Student: The target is a CHCH domain-containing protein from Protostomia, and its largely helical site mixes greasy side chains with acids and bases. How can an antibody Fv cover the first while accommodating the charges?

Target: MASPSHHNRTTKSMEDDDEDELDRVELMLKRAGCLELHYKVQECMAEHNDWRKCQQALKDFKECFNVAKKEDTQ

Starting Fv: VH: QVQLQQPGADLVRPGVSVKLSCKASGYTSEFDKMNWVKQRPGQGLEWIGMILPSIGVVRLSQKFKDKATLTVDKSSSTAYMQLSSPTSEDSAVYYCARAVLFLKYFDYWGQGTLVTVSA VL: DIVLTQSPASLTVSLGQRATISCRASKSVRKRGIDWFEWYQQKPGQPPKLLIYRASTLQSGIPARFSGSGSRTDFTLTINPVEADDVATYYCQQTVSSTITFGGGTKLEIK

Modelled complex:
């Protein structure tokens, strides 16, 4: 019996929604593999509104970002 | 303490592009976003766009995508917004405003530049 | 674009009274458990000043008589008690979208 029940509408719809909801900064950082570390900095800053309290999260993000940046500039 | 310095006024002839400056001093992060906001006399606030140069991202609202160009000179910590082909509708105060370290709201604002486009 | 509708457009209160300003978003401003929603105060001839971020968190240096409440789409700024220094226009803002938008503003006057 040939059934169209294996159409994956839910997955396709969620992928469309996810791409529509990421901004350009988030998309760039996702491609660099640093999106989760970006969120840790952002959420720390949203909680404290004080960059001095978010230095460890920033350090972790910078380590990821600097690796990705060096690969792009070579 | 963070400060954003803008010239107080700029008189502009129609059709002659103008480049507005916004110099940051005090603590800044390489991941700060610089935003630009327009306010016509007696009217509300209108977001133009933002730039995050360390990641190479510029975002303009649809209304301003053909009107504004955003750049940064990192060596002088100065952000710029160029208005192309100004008309009387571009007469307004233009603010720069910073979102610190991946935040999205604006914790510091420049004093604004009053742009007057003469006939 | 997310439309922010502020009400009222203007209001007049007596010193010592409560002022309440509403802002409604056309879509939820919540992302990853955070309401990306702000209130700004703007006095004539001055740039806007951040009062409240994340819907209800008071910015450093802002008096505790300012408070914000609400979530997702419906937000309220409350000033209690109102003082003479509060004469200004108040704007709501959302920053959840890649296109940032402001409410139309509410002008507060004191009689």
């Amino acid at each position: 019996m040939a059934s169209p029940s294996h159409h994956n509408r839910t997955t396709k719809s969620m992928e469309d929604d996810d791409e529509d909801e990421l901004d350009r900064v988030e998309l760039m950082l996702k491609r660099a593999g640093c999106l989760e570390l970006h969120y840790k900095v952002q959420e720390c800053m949203a909680e404290h509104n004080d960059w001095r309290k978010c230095q460890q999260a920033l350090k972790d993000f910078k380590e990821c970002f600097n690796v990705a940046k060096k690969e792009d500039t070579q | 303490q963070v400060q954003l310095q803008q010239p107080g006024a700029d008189l502009v002839r129609p059709g002659v592009s103008v480049k507005l400056s916004c110099k940051a001093s005090g603590y800044t992060s390489e991941f700060d976003k610089m935003n630009w906001v327009k306010q016509r006399p007696g009217q509300g606030l209108e977001w133009i766009g933002m730039i995050l140069p360390s990641i190479g991202v510029v975002r303009l609202s649809q209304k301003f995508k053909d009107k504004a160009t955003l750049t940064v000179d990192k060596s002088s910590s100065t952000a710029y917004m160029q208005l192309s082909s100004p008309t009387s509708e571009d007469s307004a105060v233009y603010y720069c405003a910073r979102a610190v370290l991946f935040l999205k709201y604006f914790d510091y604002w420049g004093q604004g530049t009053l742009v007057t486009v003469s006939a | 674009d997310i439309v922010l509708t502020q009400s009222p457009a203007s209001l007049t209160v007596s010193l010592g009274q409560r002022a309440t300003i509403s802002c409604r978003a056309s879509k939820s401003v919540r992302k990853r458990g955070i309401d990306w929603f702000e209130w700004y105060q703007q006095k004539p001839g001055q740039p806007p000043k951040l009062l409240i971020y994340r819907a209800s968190t008071l910015q450093s240096g802002i008096p505790a008589r300012f408070s914000g409440s609400g979530s997702r789409t419906d937000f309220t700024l409350t000033i209690n008690p109102v003082e003479a220094d509060d004469v200004a226009t108040y704007y709501c803002q959302q920053t959840v979208s890649s296109t940032i938008t402001f409410g139309g503003g509410t002008k507060l006057e004191i009689k």

Tutor: We can compare variants with the template, the best design so far. All structures and binding effects here, however plausible, are computed rather than measured. H: and L: mark the heavy and light chains, each numbered sequentially; unprefixed residues are the target's.

Student: What does swapping H:lysine 33 to valine in CDR-H1 do?

Tutor: It ranks higher and becomes the template. Lysine only grazes Val25 and valine makes no lasting contact, so the benefit is probably indirect. The pose shifts: H:Glu30 meets Phe65, H:Ile55 trades Leu29 for Lys69, and H:Arg59 packs against Arg24, while contacts with Trp51 and Val25 are lost.

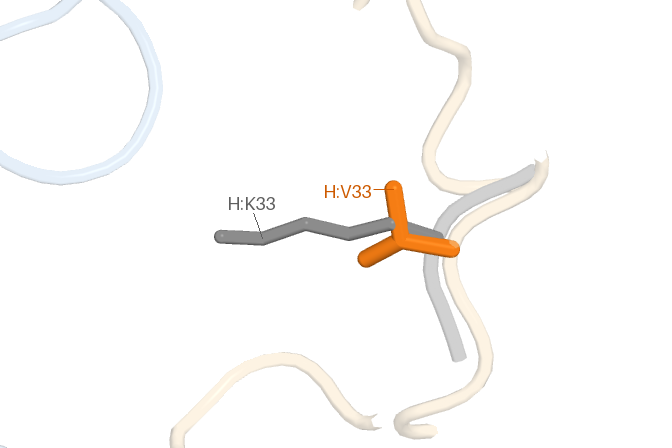
H:lysine 33 to valine, old binder overlaid on the new pose, with the old side chain gray, the new orange, and no target residue (otherwise blue) near enough to draw. The close-ups each come from a single predicted structure, whose polar contacts are dashed; the discussion ignores those that don't recur across predictions.

Student: H:phenylalanine 31 to alanine, with L:arginine 32 to histidine in CDR-L1?

Tutor: That ranks far lower. In the template, the ring lies against Phe61, Lys62 and Phe65, while the arginine touches Tyr39, hydrogen-bonds to Gln42 and forms a salt bridge with Glu43. The variant has no reliable pose, and either swap could be responsible.

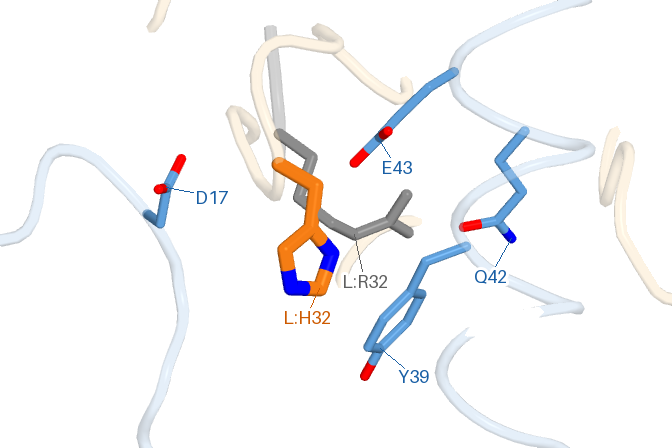
L:arginine 32 to histidine, with Tyr39, Gln42 and Glu43.

Student: H:phenylalanine 102 to serine, in CDR-H3?

Tutor: The ranking holds about level, so the template stays. Serine gives up Leu58 but keeps Val41 and the backbone hydrogen bond to Gln42, and adds a hydrogen bond to His38. That polar contact may offset the lost packing.

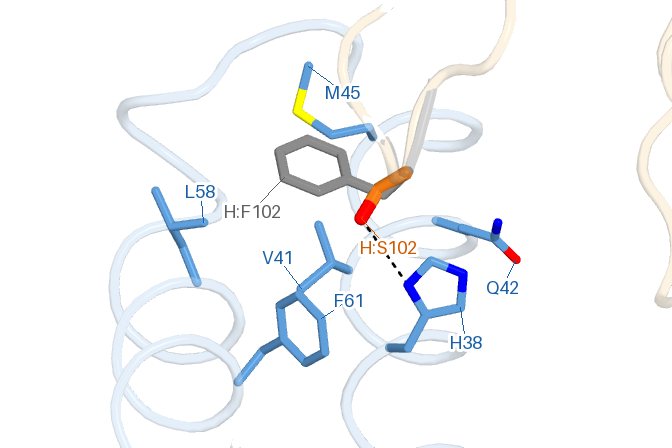
H:phenylalanine 102 to serine, with His38, Val41, Gln42 and Leu58.

Student: H:phenylalanine 31 to tyrosine, plus H:phenylalanine 102 to isoleucine?

Tutor: Essentially a tie, and neither is kept. Tyrosine covers the same Phe61, Lys62 and Phe65, though H:Glu30 leaves Phe65. Isoleucine retains Val41 and the backbone bond, exchanging Leu58 for packing with His38, Gln42 and Phe61. Both seem to preserve their position's role.

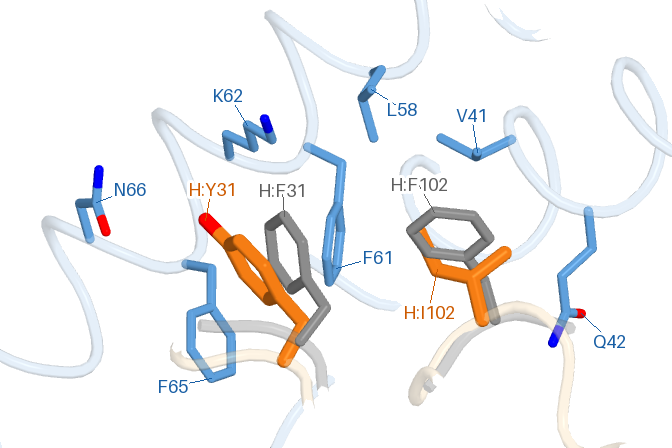
H:phenylalanine 31 to tyrosine and H:phenylalanine 102 to isoleucine, with Val41, Gln42, Phe61 and Phe65.

Student: L:arginine 30 to lysine and L:tryptophan 36 to arginine, both in CDR-L1?

Tutor: This pair ranks lower. Neither residue at L:30 holds a contact. At L:36, packing against Gln42 becomes a hydrogen bond, while L:Arg32 loses its own bond to Gln42 and gains a salt bridge with Glu36. The broad ring may suit Gln42 better, but that swap is not isolated.

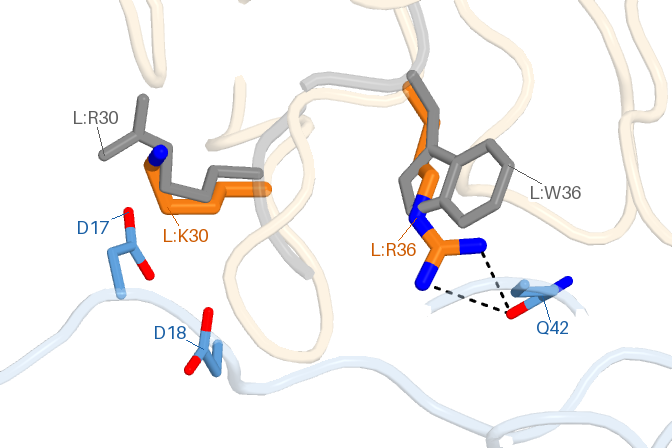
L:tryptophan 36 to arginine and L:arginine 30 to lysine, with Asp17, Asp18 and Gln42.

Student: H:phenylalanine 31 to isoleucine, alone?

Tutor: It falls far lower. Isoleucine abandons Phe61, Lys62 and Phe65 and merely brushes Leu58; H:Glu30, H:Ile55 and H:Arg59 lose contacts too. Being hydrophobic is apparently not enough: this patch seems to need the reach and flat face of an aromatic ring.

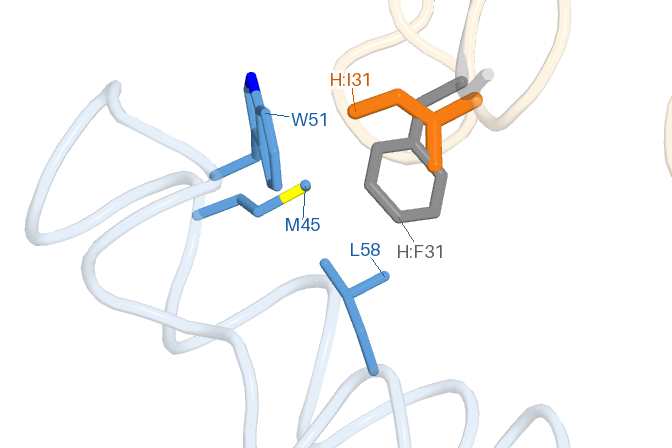
H:phenylalanine 31 to isoleucine, old binder overlaid on the new pose, with Met45, Trp51 and Leu58.

Student: H:valine 58 to threonine, in CDR-H2?

Tutor: The rank hardly moves, and valine stays. Its backbone hydrogen bond to Arg24 fades to a glancing contact with the similarly shaped threonine, suggesting that this bond contributes little.

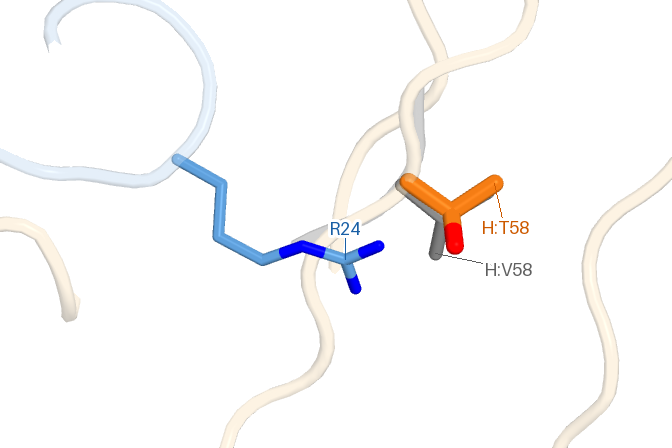
H:valine 58 to threonine, with Arg24.

Student: L:arginine 30 to glutamine, with L:isoleucine 34 to lysine?

Tutor: Together they rank far lower. L:30 again makes no stable contact. Isoleucine rests against Gln42, Glu43 and Ala46, whereas lysine keeps only Ala46, and L:Arg54 loses hydrogen bonds to Asn49 and the Met45 backbone. Lysine forms no salt bridge with Glu43, so lost packing is a plausible cause, though both swaps remain suspects.

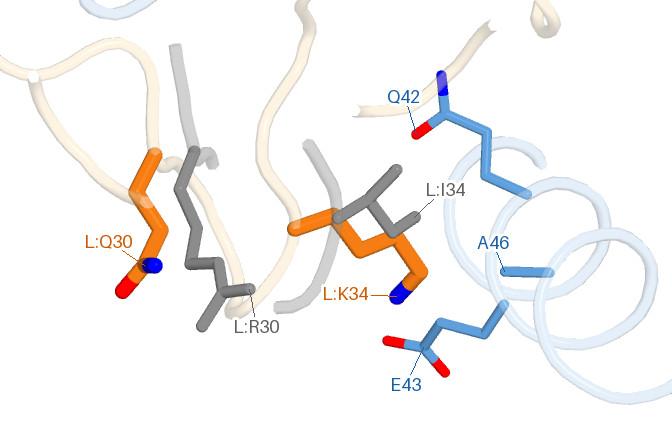
L:isoleucine 34 to lysine and L:arginine 30 to glutamine, with Gln42, Glu43 and Ala46.

Student: H:isoleucine 55 to proline and H:leucine 101 to serine?

Tutor: The variant lands far lower. Proline loses isoleucine's hold on Met28 and Lys69, and serine only skims Met45 where leucine meets Phe61. The pose shifts, taking H:Glu30 and H:Phe31 off Phe65. Both swaps remove hydrophobic surface, and proline also constrains the backbone; their effects cannot be separated.

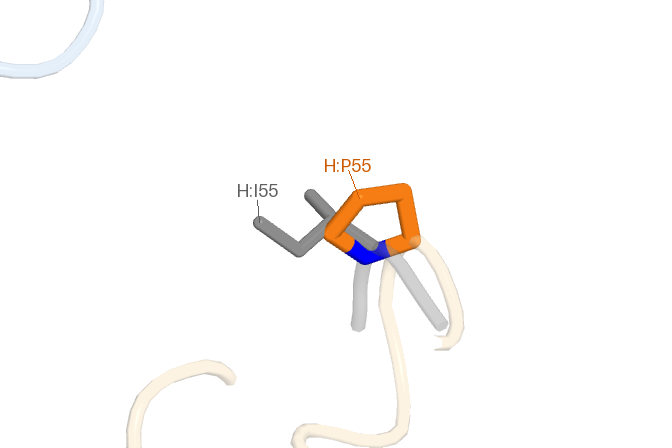
H:isoleucine 55 to proline, old binder overlaid on the new pose, with no target residue near enough to draw.

Student: H:methionine 50 to valine, with H:leucine 103 to tyrosine?

Tutor: Far lower than the template. Methionine's faint touch on Val25 disappears, as does leucine's packing against Met45, and L:Arg54 loses its bond to the Met45 backbone. Tyrosine finds no steady partner and may fit poorly, although the valine could contribute.

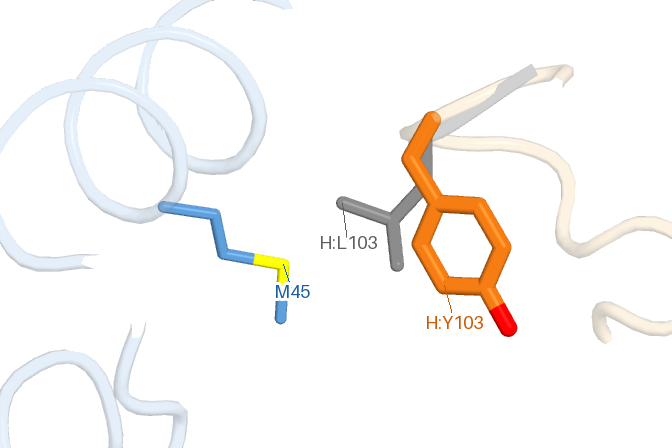
H:leucine 103 to tyrosine, with Met45.

Student: H:valine 100 to asparagine, with L:lysine 31 to arginine?

Tutor: This ranks higher, and both swaps enter the template. Asparagine just grazes Trp51, where valine has no steady contact. Lysine only brushes Glu21 and Glu26, but arginine forms a salt bridge with Glu26 and a hydrogen bond to Tyr39, plausibly because its guanidinium group can serve both. H:Phe31 also gains Leu58, and H:Leu101 and H:Phe102 gain His38. Arginine offers the clearer explanation, but the credit belongs to the pair.

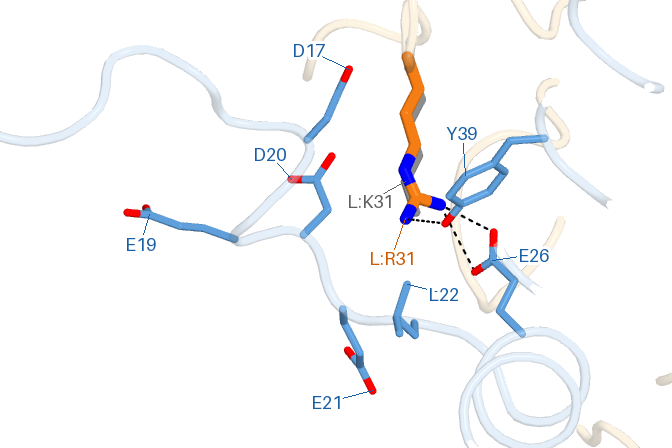
L:lysine 31 to arginine, with Glu21, Glu26 and Tyr39.

Student: H:phenylalanine 31 to arginine, and H:methionine 50 to phenylalanine?

Tutor: They rank lower. Arginine loses Leu58, Phe61 and Phe65, keeping only Lys62, whose positive charge probably repels it. H:Arg59 also loses the template's salt bridge with Asp23. The new ring at H:50 packs against Val25, but the pair still comes out behind.

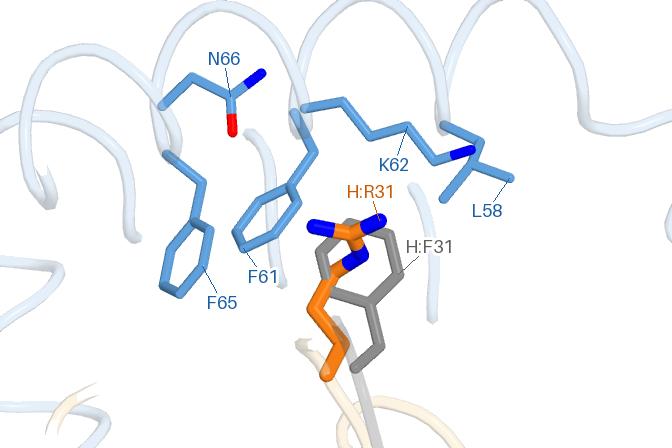
H:phenylalanine 31 to arginine, with Leu58, Phe61, Lys62 and Phe65.

Student: L:arginine 32 to tyrosine, by itself?

Tutor: It drops far lower. Arginine packs against Tyr39 and pairs with Glu43; with tyrosine, no dependable pose emerges, so there are no new contacts to read. This single swap suggests that the long, positive side chain matters, consistent with the earlier histidine variant.

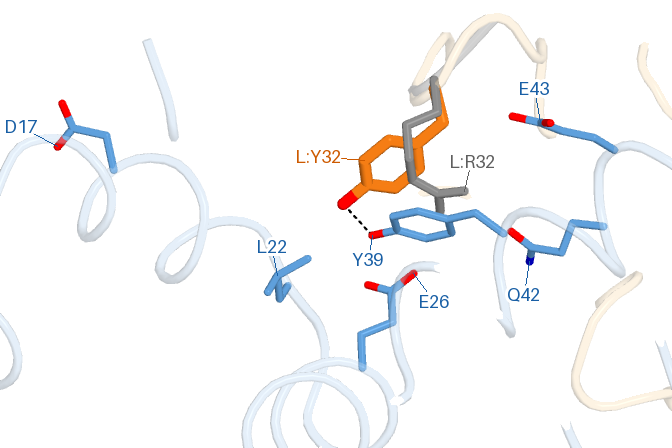
L:arginine 32 to tyrosine, with Tyr39, Gln42 and Glu43.

Student: H:phenylalanine 31 to arginine, now with L:arginine 32 to glutamine?

Tutor: That combination ranks far lower. H:Arg31 keeps Leu58, Phe61 and Lys62 this time, but loses Phe65 and again brings like charges together. Glutamine retains Tyr39 and adds a backbone hydrogen bond to Asp18, yet the Glu43 salt bridge goes, as does L:Arg31's bond to Tyr39. Both swaps plausibly worsen the charge match.

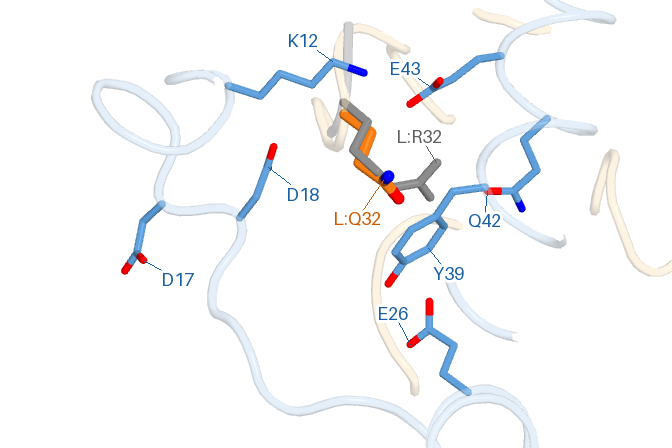
L:arginine 32 to glutamine, with Asp18, Tyr39 and Glu43.

Student: H:serine 54 to tyrosine, with H:phenylalanine 102 to glycine?

Tutor: It comes out far lower. Tyrosine trades serine's Phe65 contact for packing with Lys62 and a hydrogen bond to Asn66. In this template H:Phe102 touches His38, Val41, Gln42, Trp51, Leu58 and Phe61; glycine only skims the surface and loses the backbone bond to Gln42. The pose shifts, and H:Glu30 and H:Phe31 leave Phe65. Since serine is tolerated at H:102 in the earlier template, the missing ring may not explain this alone; glycine's flexibility or tyrosine's bulk could matter.

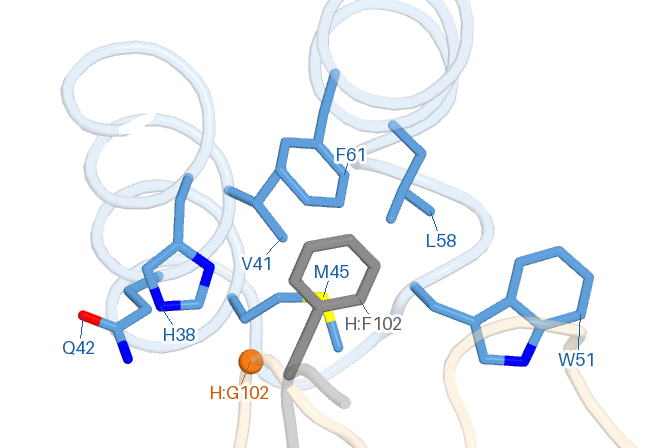
H:phenylalanine 102 to glycine, with His38, Val41, Gln42, Trp51 and Phe61.

Student: Which design is best overall?

Tutor: The one carrying H:lysine 33 to valine, H:valine 100 to asparagine and L:lysine 31 to arginine. It ranks far higher than the start, with a confidently predicted interface.

Final Fv: VH: QVQLQQPGADLVRPGVSVKLSCKASGYTSEFDVMNWVKQRPGQGLEWIGMILPSIGVVRLSQKFKDKATLTVDKSSSTAYMQLSSPTSEDSAVYYCARANLFLKYFDYWGQGTLVTVSA VL: DIVLTQSPASLTVSLGQRATISCRASKSVRRRGIDWFEWYQQKPGQPPKLLIYRASTLQSGIPARFSGSGSRTDFTLTINPVEADDVATYYCQQTVSSTITFGGGTKLEIK

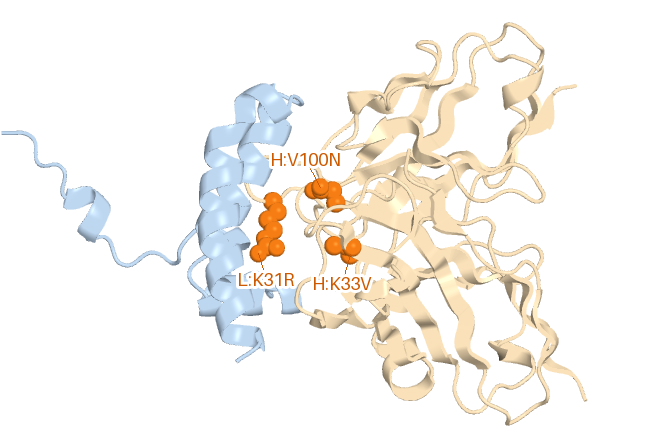
The final complex, target pale blue and binder pale orange, with side chains that differ from the start as orange spheres.

Student: What does this target want from a binder?

Tutor: The predictions favor an aromatic ring at H:31 over Leu58, Phe61, Lys62 and Phe65, and arginine at L:32 against Tyr39 and Glu43. They also favor valine over lysine at H:33, and L:Arg31, reaching Glu26 and Tyr39, together with H:Asn100. H:102 accepts phenylalanine, isoleucine or serine, all of which keep the backbone bond to Gln42, and H:58 tolerates threonine. Paired swaps suggest, less firmly, keeping the hydrophobic packing of H:Ile55, H:Leu101, H:Leu103, L:Ile34 and L:Trp36. The predictions argue against small, branched or positive side chains at H:31, giving up the charge at L:32, and combining glycine at H:102 with tyrosine at H:54.